The target is a bacterial PIN domain-containing protein.

Target sequence: MRVFFDASVIITALLSPHGGSSFLIEHVKQGRIIGVTSQTVIDEITDPDKSQKLQKSKAEIEIFIANSKLLVRARLSQADIESYKDKIDVEDAHLIAGASFTKCNYLVSLDKKHVVREDVKKQFLPLVIVSPKELLEKLVAEMKL

Starting minibinder sequence: QEEEDESDEEFLRRALAFLRLFLEMAADSGPDGEETRAKLRKEIEENEDDDEKKELLEIIQEEMNWFDDFLEDLAKMIRERRRRRRR

Folding the sequences together gives this model.
């Protein structure tokens, strides 16, 4: 199982060691799932405006990501995103491109307004777009845990 | 009732492995979740005027709550299936 992680899930795992996002990161650390993200996602998390609101230093964020064992792949270019611009908000298109280019089966996000929506889920099949709750439920039902 | 032996055993194996991983995570995380929840509540109150930060903190709080419920439900299913097997 290859899972692409967005900024919302990584941030939530960073800030809450006792939640479902943190438990998904533990699955990555233990090699139970292959976790993937992109440098575009990392840039979003380490943006000075965002990191100030998180009350975490850039170094603390970078250490968390390094310890997570997430595979960090190349930044997505405008050319990479171009074919998705008419299908999803431009700010979120890099998630679909990133998951596709890294051959992920799943994209996990907490963004119910823009990403984890029924129309978006249907539009990008066979990529399975899920919340952390939905993914953990699948892990219990489908995987040898 | 007679059809459940292999299905129940597979479910119990998965569920216990899942709970074992959670216990490993909890042992590595340090302070308990009550302290984290109290801190989140205080930060939500202090940031009522920052809609983006408030939304983030509320998402985190909601995730902690449903995750606790998820683990409790799993533990209940484990106990129920063990009771049916009389072991």
């Amino acid at each position: 199982m290859r899972v692409f992680f967005d900024a919302s899930v990584i941030i939530t795992a960073l800030l809450s060691p006792h939640g479902g996002s943190s438990f998904l990161i533990e699955h990555v650390k233990q090699g139970r799932i292959i976790g993937v993200t992109s440098q575009t996602v990392i840039d979003e998390i380490t943006d000075p405006d965002k990191s100030q609101k998180l009350q975490k230093s850039k170094a603390e964020i970078e250490i968390f990501i390094a310890n997570s064992k997430l595979l960090v792949r190349a930044r997505l270019s405008q050319a990479d995103i171009e074919s998705y611009k008419d299908k999803i908000d431009v700010e979120d298109a890099h998630l679909i491109a990133g998951a596709s280019f890294t051959k992920c089966n799943y994209l996990v996000s907490l963004d119910k307004k823009h990403v984890v929506r029924e129309d978006v889920k249907k539009q990008f099949l066979p990529l399975v777009i899920v919340s952390p709750k939905e993914l953990l439920e699948k892990l219990v039902a489908e995987m040898k845990l | 009732q007679e059809e459940e032996d292999e299905s129940d055993e597979e479910f119990l194996r998965r569920a216990l492995a899942f709970l074992r991983l959670f216990l490993e995570m909890a042992a590595d995380s340090g302070p308990d979740g009550e302290e984290t929840r109290a801190k989140l509540r205080k930060e939500i109150e202090e940031n009522e005027d920052d809609d983006e930060k408030k939304e983030l903190l509320e998402i985190i709080q909601e995730e902690m709550n449903w995750f606790d419920d998820f683990l409790e439900d799993l533990a209940k299913m484990i106990r129920e299936r063990r009771r049916r097997r009389r072991r």

Every structure and outcome below comes from a prediction, not from an experiment.

The first mutant is E63M. In the binder's third helix, Glu63 lies against target Thr12, Gly20, Ser21 and Leu110 and forms hydrogen bonds with Ser21, including its backbone. The calculation strongly disfavors the mutant, and no reliable bound structure emerges. Methionine probably cannot replace the carboxylate's hydrogen bonds, and the starting design stays.

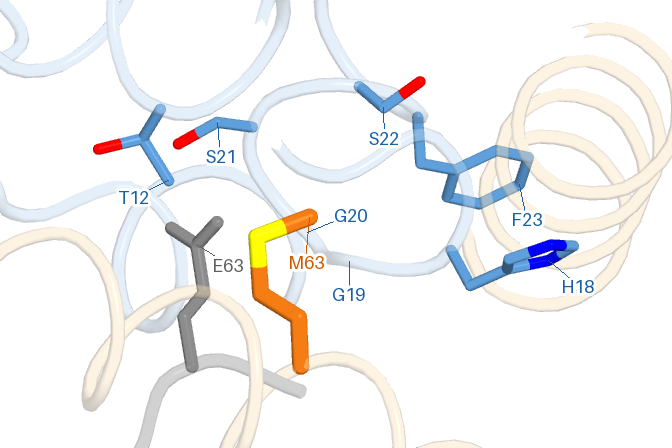
E63M overlaid on the earlier pose near target Thr12, Gly20 and Ser21, with the old side chain gray, the new one orange and target residues blue. These views use one predicted model apiece and draw its polar contacts as dashes; a bond that most other predictions lack is treated as absent in the text.

L21V shortens a first-helix leucine that touches target Phe23, Glu26, His27, Gln30 and Arg32. The change is predicted to be tolerated, but is not kept. Valine retains all these neighbors except Arg32, so the smaller hydrophobic group seems sufficient.

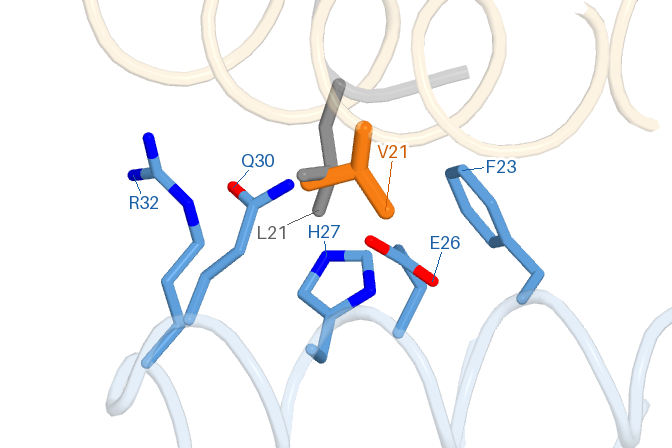
L21V beside target Phe23, Glu26, His27, Gln30 and Arg32.

The next mutant combines R14F and M25N in the first helix, where Arg14 meets target Met143 and Met25 meets target Ser22, Phe23 and Glu26. By the model, it is about as likely to bind as the starting design, which remains. Phe14 reaches target Arg32, while Asn25 only grazes Pro17. Gains and losses may cancel.

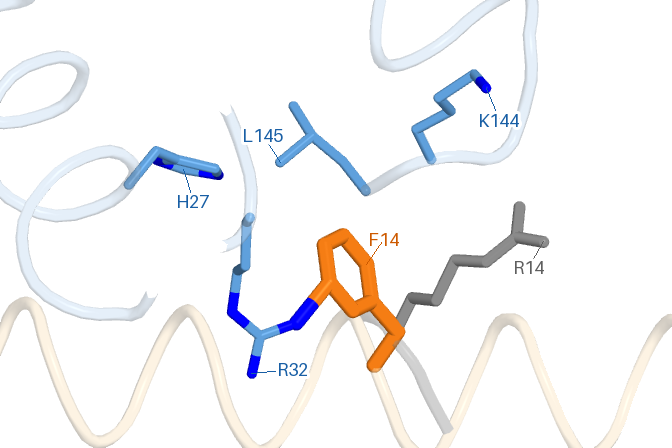
R14F near target His27, Arg32, Lys144 and Leu145, with the old binder overlaid on the new pose.

E10R reverses the charge of a first-helix residue that has no consistent target contact. This mutant is expected to be a stronger binder and becomes the best design so far. Arg10 only brushes target Met143, Lys144 and Leu145, but binder Phe11 now meets Met143 and Lys144, and binder Arg14 bonds to the backbone of Glu142. Arginine may help settle the target's C-terminal tail against the helix.

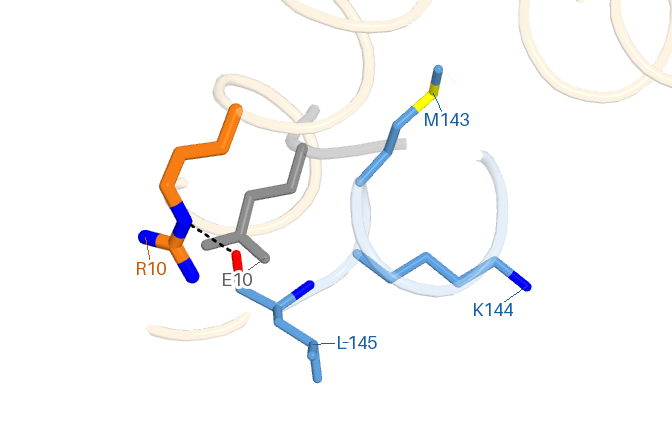
E10R beside target Met143, Lys144 and Leu145.

R10M replaces that arginine, lightly touching the tail, with an uncharged side chain. A weaker binder is expected, so arginine stays. Met10 finds no lasting contact, and binder Arg14 loses a hydrogen bond to the backbone of target Leu145. Length alone appears insufficient without charge or hydrogen bond donors.

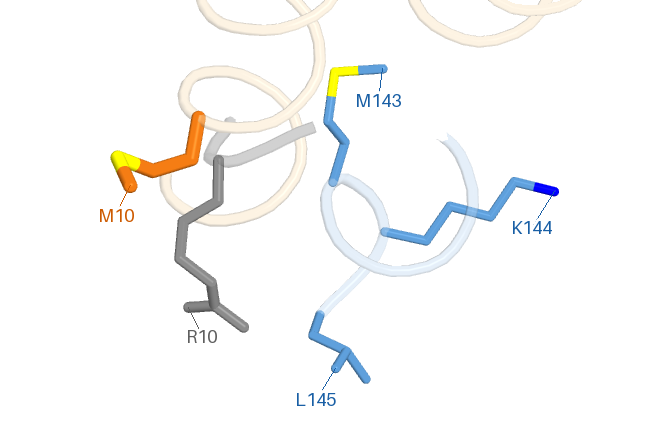
R10M near target Met143, Lys144 and Leu145.

I59K and F70K place two lysines in the third helix, where Ile59 touches target Leu110 and Phe70 rests against target Leu136, Glu137 and Val140. The pair is predicted to be very damaging and is discarded. The model cannot place the binder with confidence. Charges probably suit these largely hydrophobic patches poorly, although either mutation could be responsible.

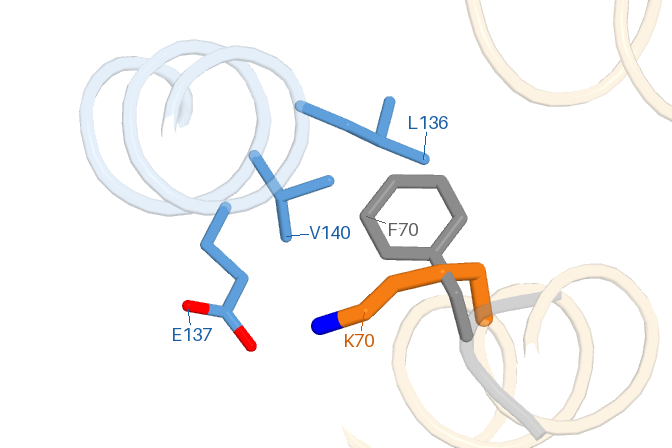
F70K beside target Leu136, Glu137 and Val140.

A15G and G33P alter first-helix Ala15, which grazes target Met143, and second-helix Gly33, which grazes target His18. The calculation favors this mutant, making it the best design so far. Gly15 remains peripheral, while Pro33 makes fuller contact with His18. Proline may supply surface and stiffen the start of its helix, but the two effects cannot be separated.

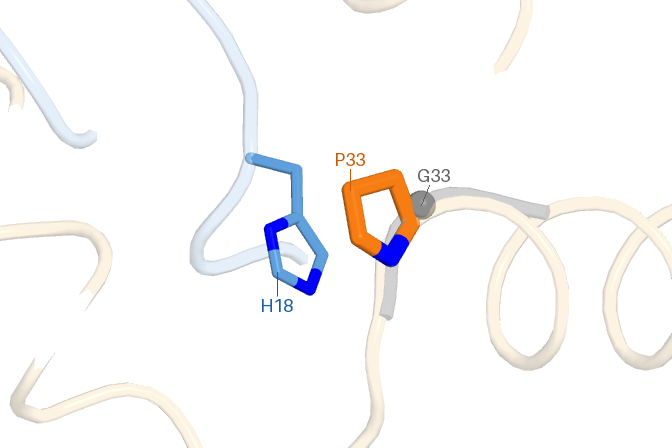
G33P beside target His18.

E63A trims the glutamate that touches target Gly20 and hydrogen-bonds to Ser21. By the model, the mutant is far less likely to bind, and it is dropped. Again there is no dependable bound structure. Since both long and short nonpolar replacements fare badly, the polar bonds are probably what matters.

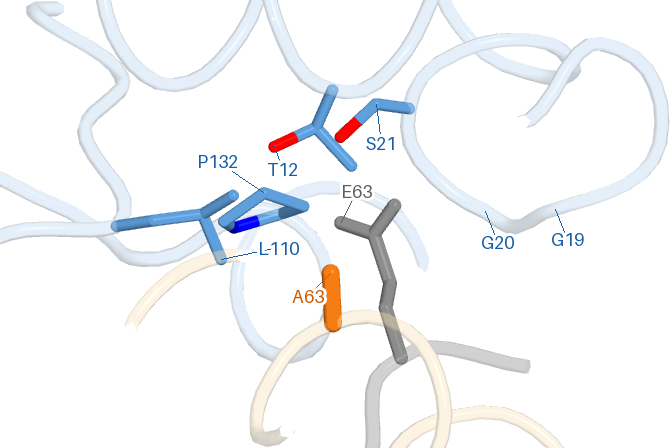
E63A near target Thr12, Gly20, Ser21 and Leu110.

E9R reverses another first-helix charge at a position with no regular target partner. The mutation is predicted to be advantageous and joins the best design so far. Arg9 has no regular partner either. Elsewhere, binder Phe11 and Met77 gain contact with target Val140, and binder Phe18 shifts from Val140 to Leu136. Any benefit seems indirect, as the contacts do not explain it.

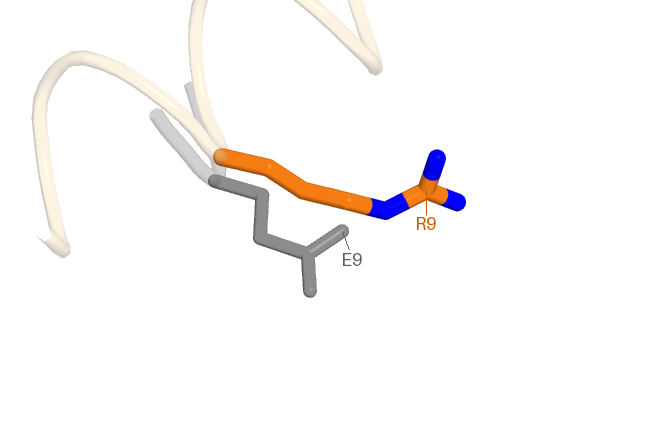
E9R, with no target residue close enough to be drawn.

L21V returns, now with L74N. Leu21 touches target Phe23, Glu26, His27 and Gln30, and third-helix Leu74 touches target Val140. The mutant is expected to be a much weaker binder and is set aside. Both new residues keep those neighbors, but binder Ser7 and Arg10 lose hydrogen bonds to the backbone of target Lys144. Because L21V alone was tolerated in the starting design, suspicion falls on placing polar asparagine against Val140.

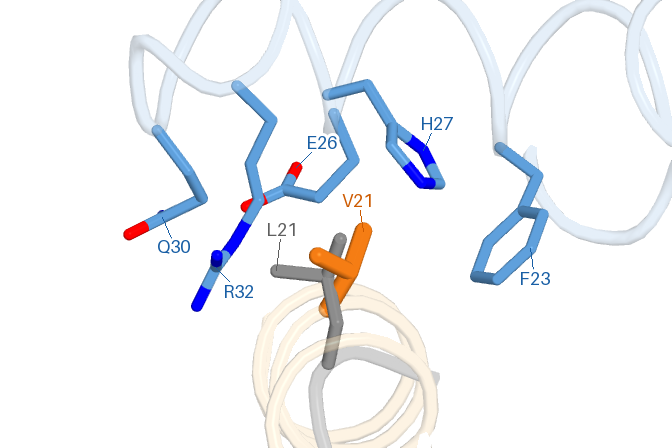
L21V beside target Phe23, Glu26, His27, Gln30 and Arg32.

F67A and F70D remove two aromatic rings from the third helix. Phe67 covers target His18, Gly19, Gly20, Phe23 and Leu136, while Phe70 covers Leu136 and Val140. This combination is heavily disfavored by the calculation, and both rings stay. No trustworthy complex is predicted, plausibly because hydrophobic surface is lost and a charge is introduced beside nonpolar residues.

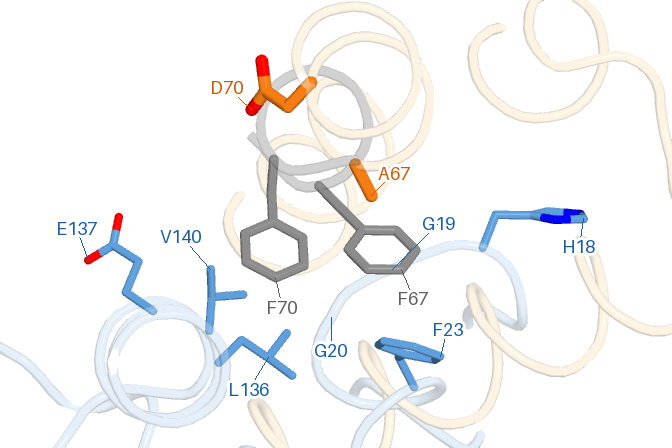
F67A and F70D overlaid on the earlier pose near target Gly20, Phe23, Leu136 and Val140.

F18M comes paired with D32P. First-helix Phe18 contacts target Phe23, His27, Leu136, Leu139 and Met143, and Asp32, in a binder loop, skims target His18. The model makes this mutant more likely to bind, and it takes over as the best design so far. Met18 keeps all those contacts except Leu136, and Pro32 still only skims His18. A more adaptable side chain or a stiffer loop could account for the gain.

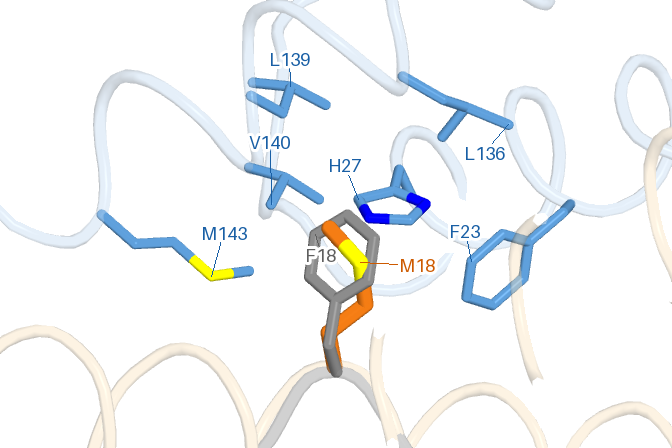
F18M among target Phe23, His27, Leu136, Leu139 and Met143.

W66F shrinks a third-helix ring that sits against target Gly20, Pro132, Lys133 and Leu136. Predicted binding is essentially unchanged, and tryptophan is retained. Phenylalanine reaches the same four residues, suggesting that one aromatic ring is enough.

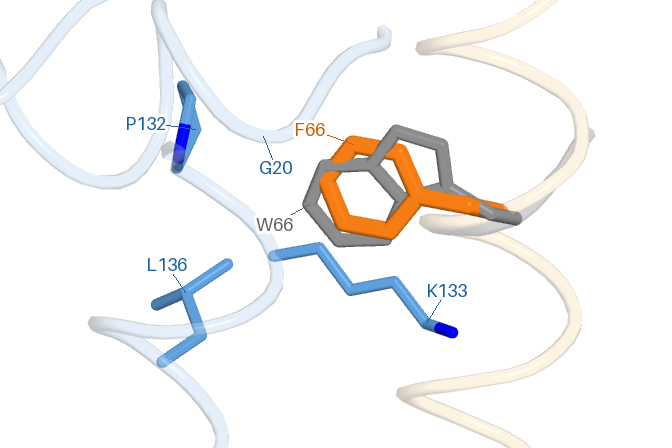
W66F beside target Gly20, Pro132, Lys133 and Leu136.

F67L puts an aliphatic side chain in place of the ring covering target His18, Gly19, Gly20, Phe23 and Leu136. The calculation is indifferent, so Phe67 stays. Leucine loses His18 and Leu136, but binder Leu71 now meets Phe23, which may compensate. The salt bridge from binder Asp50 to target Lys53 also disappears, with no evident cost.

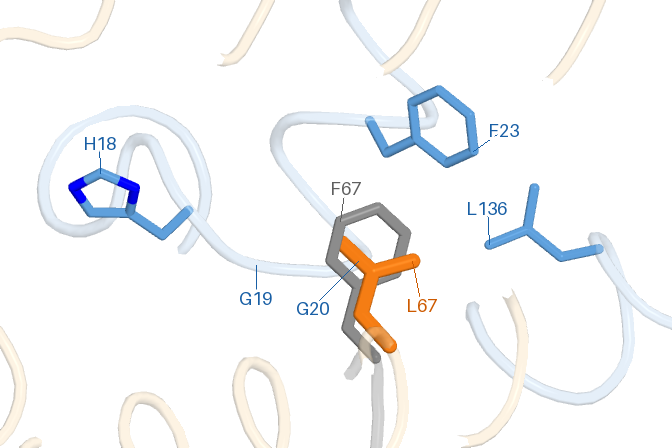
F67L near target His18, Gly19, Gly20, Phe23 and Leu136.

R10Y and D50L remove two charges. By now Arg10 hydrogen-bonds to the backbone of target Lys144 and Leu145, while loop residue Asp50 pairs with target Lys53. Much weaker binding is expected, and the mutant is rejected. Tyr10 touches target Met143 without making those bonds, and Leu50 has no stable partner. The earlier results with R10M and F67L point toward the lost arginine, though neither mutation is tested alone.

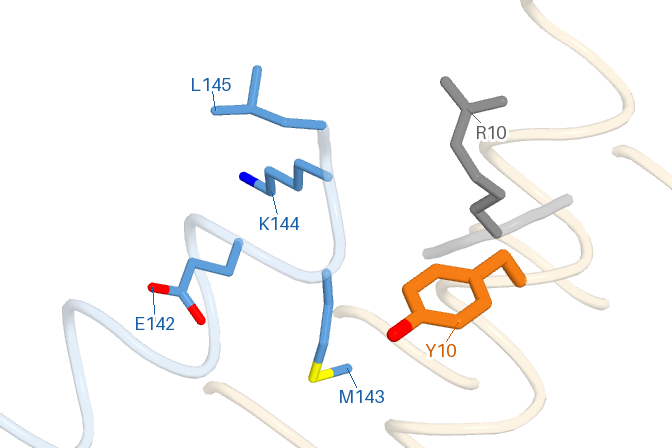
R10Y beside target Glu142, Met143, Lys144 and Leu145.

P31E changes a loop proline whose backbone hydrogen-bonds to target His18. The mutation is predicted to be neutral and is not adopted. Glu31 makes the same bond, as is reasonable for an interaction that does not use the side chain.

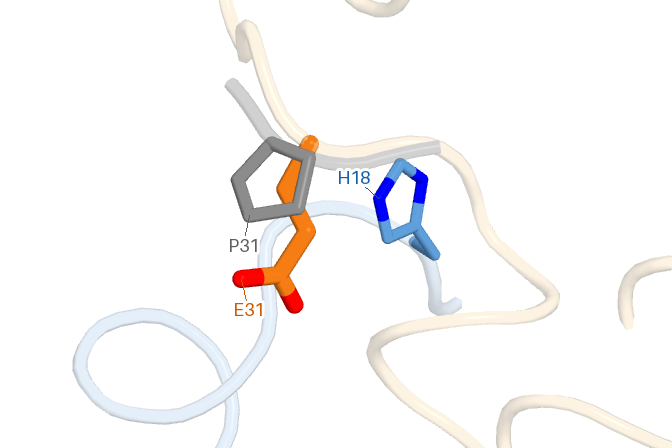
P31E beside target His18.

Another mutant joins P31E, at that backbone bond to target His18, with W66F, at the ring against target Gly20, Pro132, Lys133 and Leu136. Together they are expected to bind about as well as the best design so far, which stands. Both positions keep their contacts, consistent with the two single mutants.

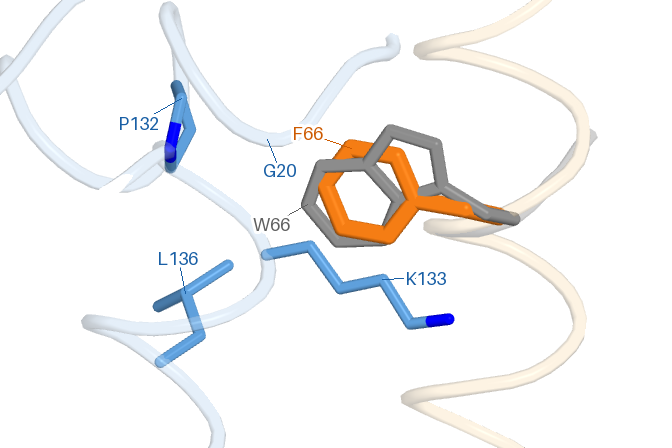
W66F in the double mutant, beside target Gly20, Pro132, Lys133 and Leu136.

The best design overall carries E9R, E10R, A15G, F18M, D32P and G33P. It has a confidently modelled interface and is predicted to be a much stronger binder than the starting design.

Final sequence: QEEEDESDRRFLRRGLAMLRLFLEMAADSGPPPEETRAKLRKEIEENEDDDEKKELLEIIQEEMNWFDDFLEDLAKMIRERRRRRRR

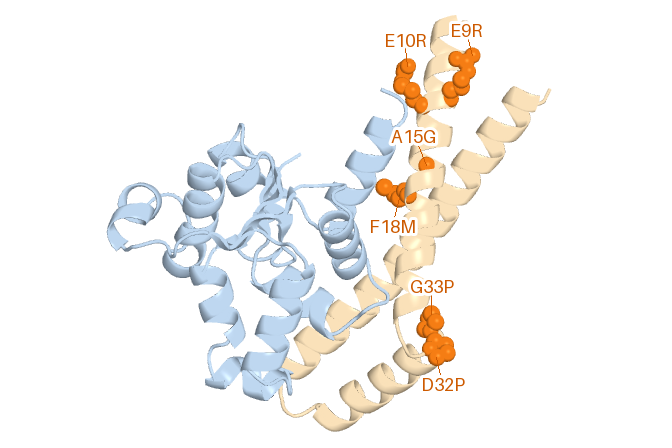
The final complex, with the target pale blue, the binder pale orange and the mutated side chains shown as orange spheres.

For this target, the predictions favor a polar anchor within a broad hydrophobic surface. The anchor is binder Glu63, hydrogen-bonded to target Ser21, and nonpolar replacements should be avoided. Binder positions 66, 67, 70 and 74 line a surface that includes target Gly20, Phe23, Leu136 and Val140. Phenylalanine serves at 66 and leucine at 67. Hydrophobic residues also look safest at 59, 70 and 74, although charged or polar substitutions there were tried only in pairs.

On the first helix, the calculations favor arginine at 10, facing the backbone of the target's tail, and at 9, for less clear reasons. Methionine at 18 and leucine at 21 suit the surface around target Phe23 and His27, but valine at 21 is tolerated only in the starting design, where it was tried alone. Near target His18, prolines at binder positions 32 and 33 each belong to a favored pair, while position 31, which binds through its backbone, accepts either proline or glutamate.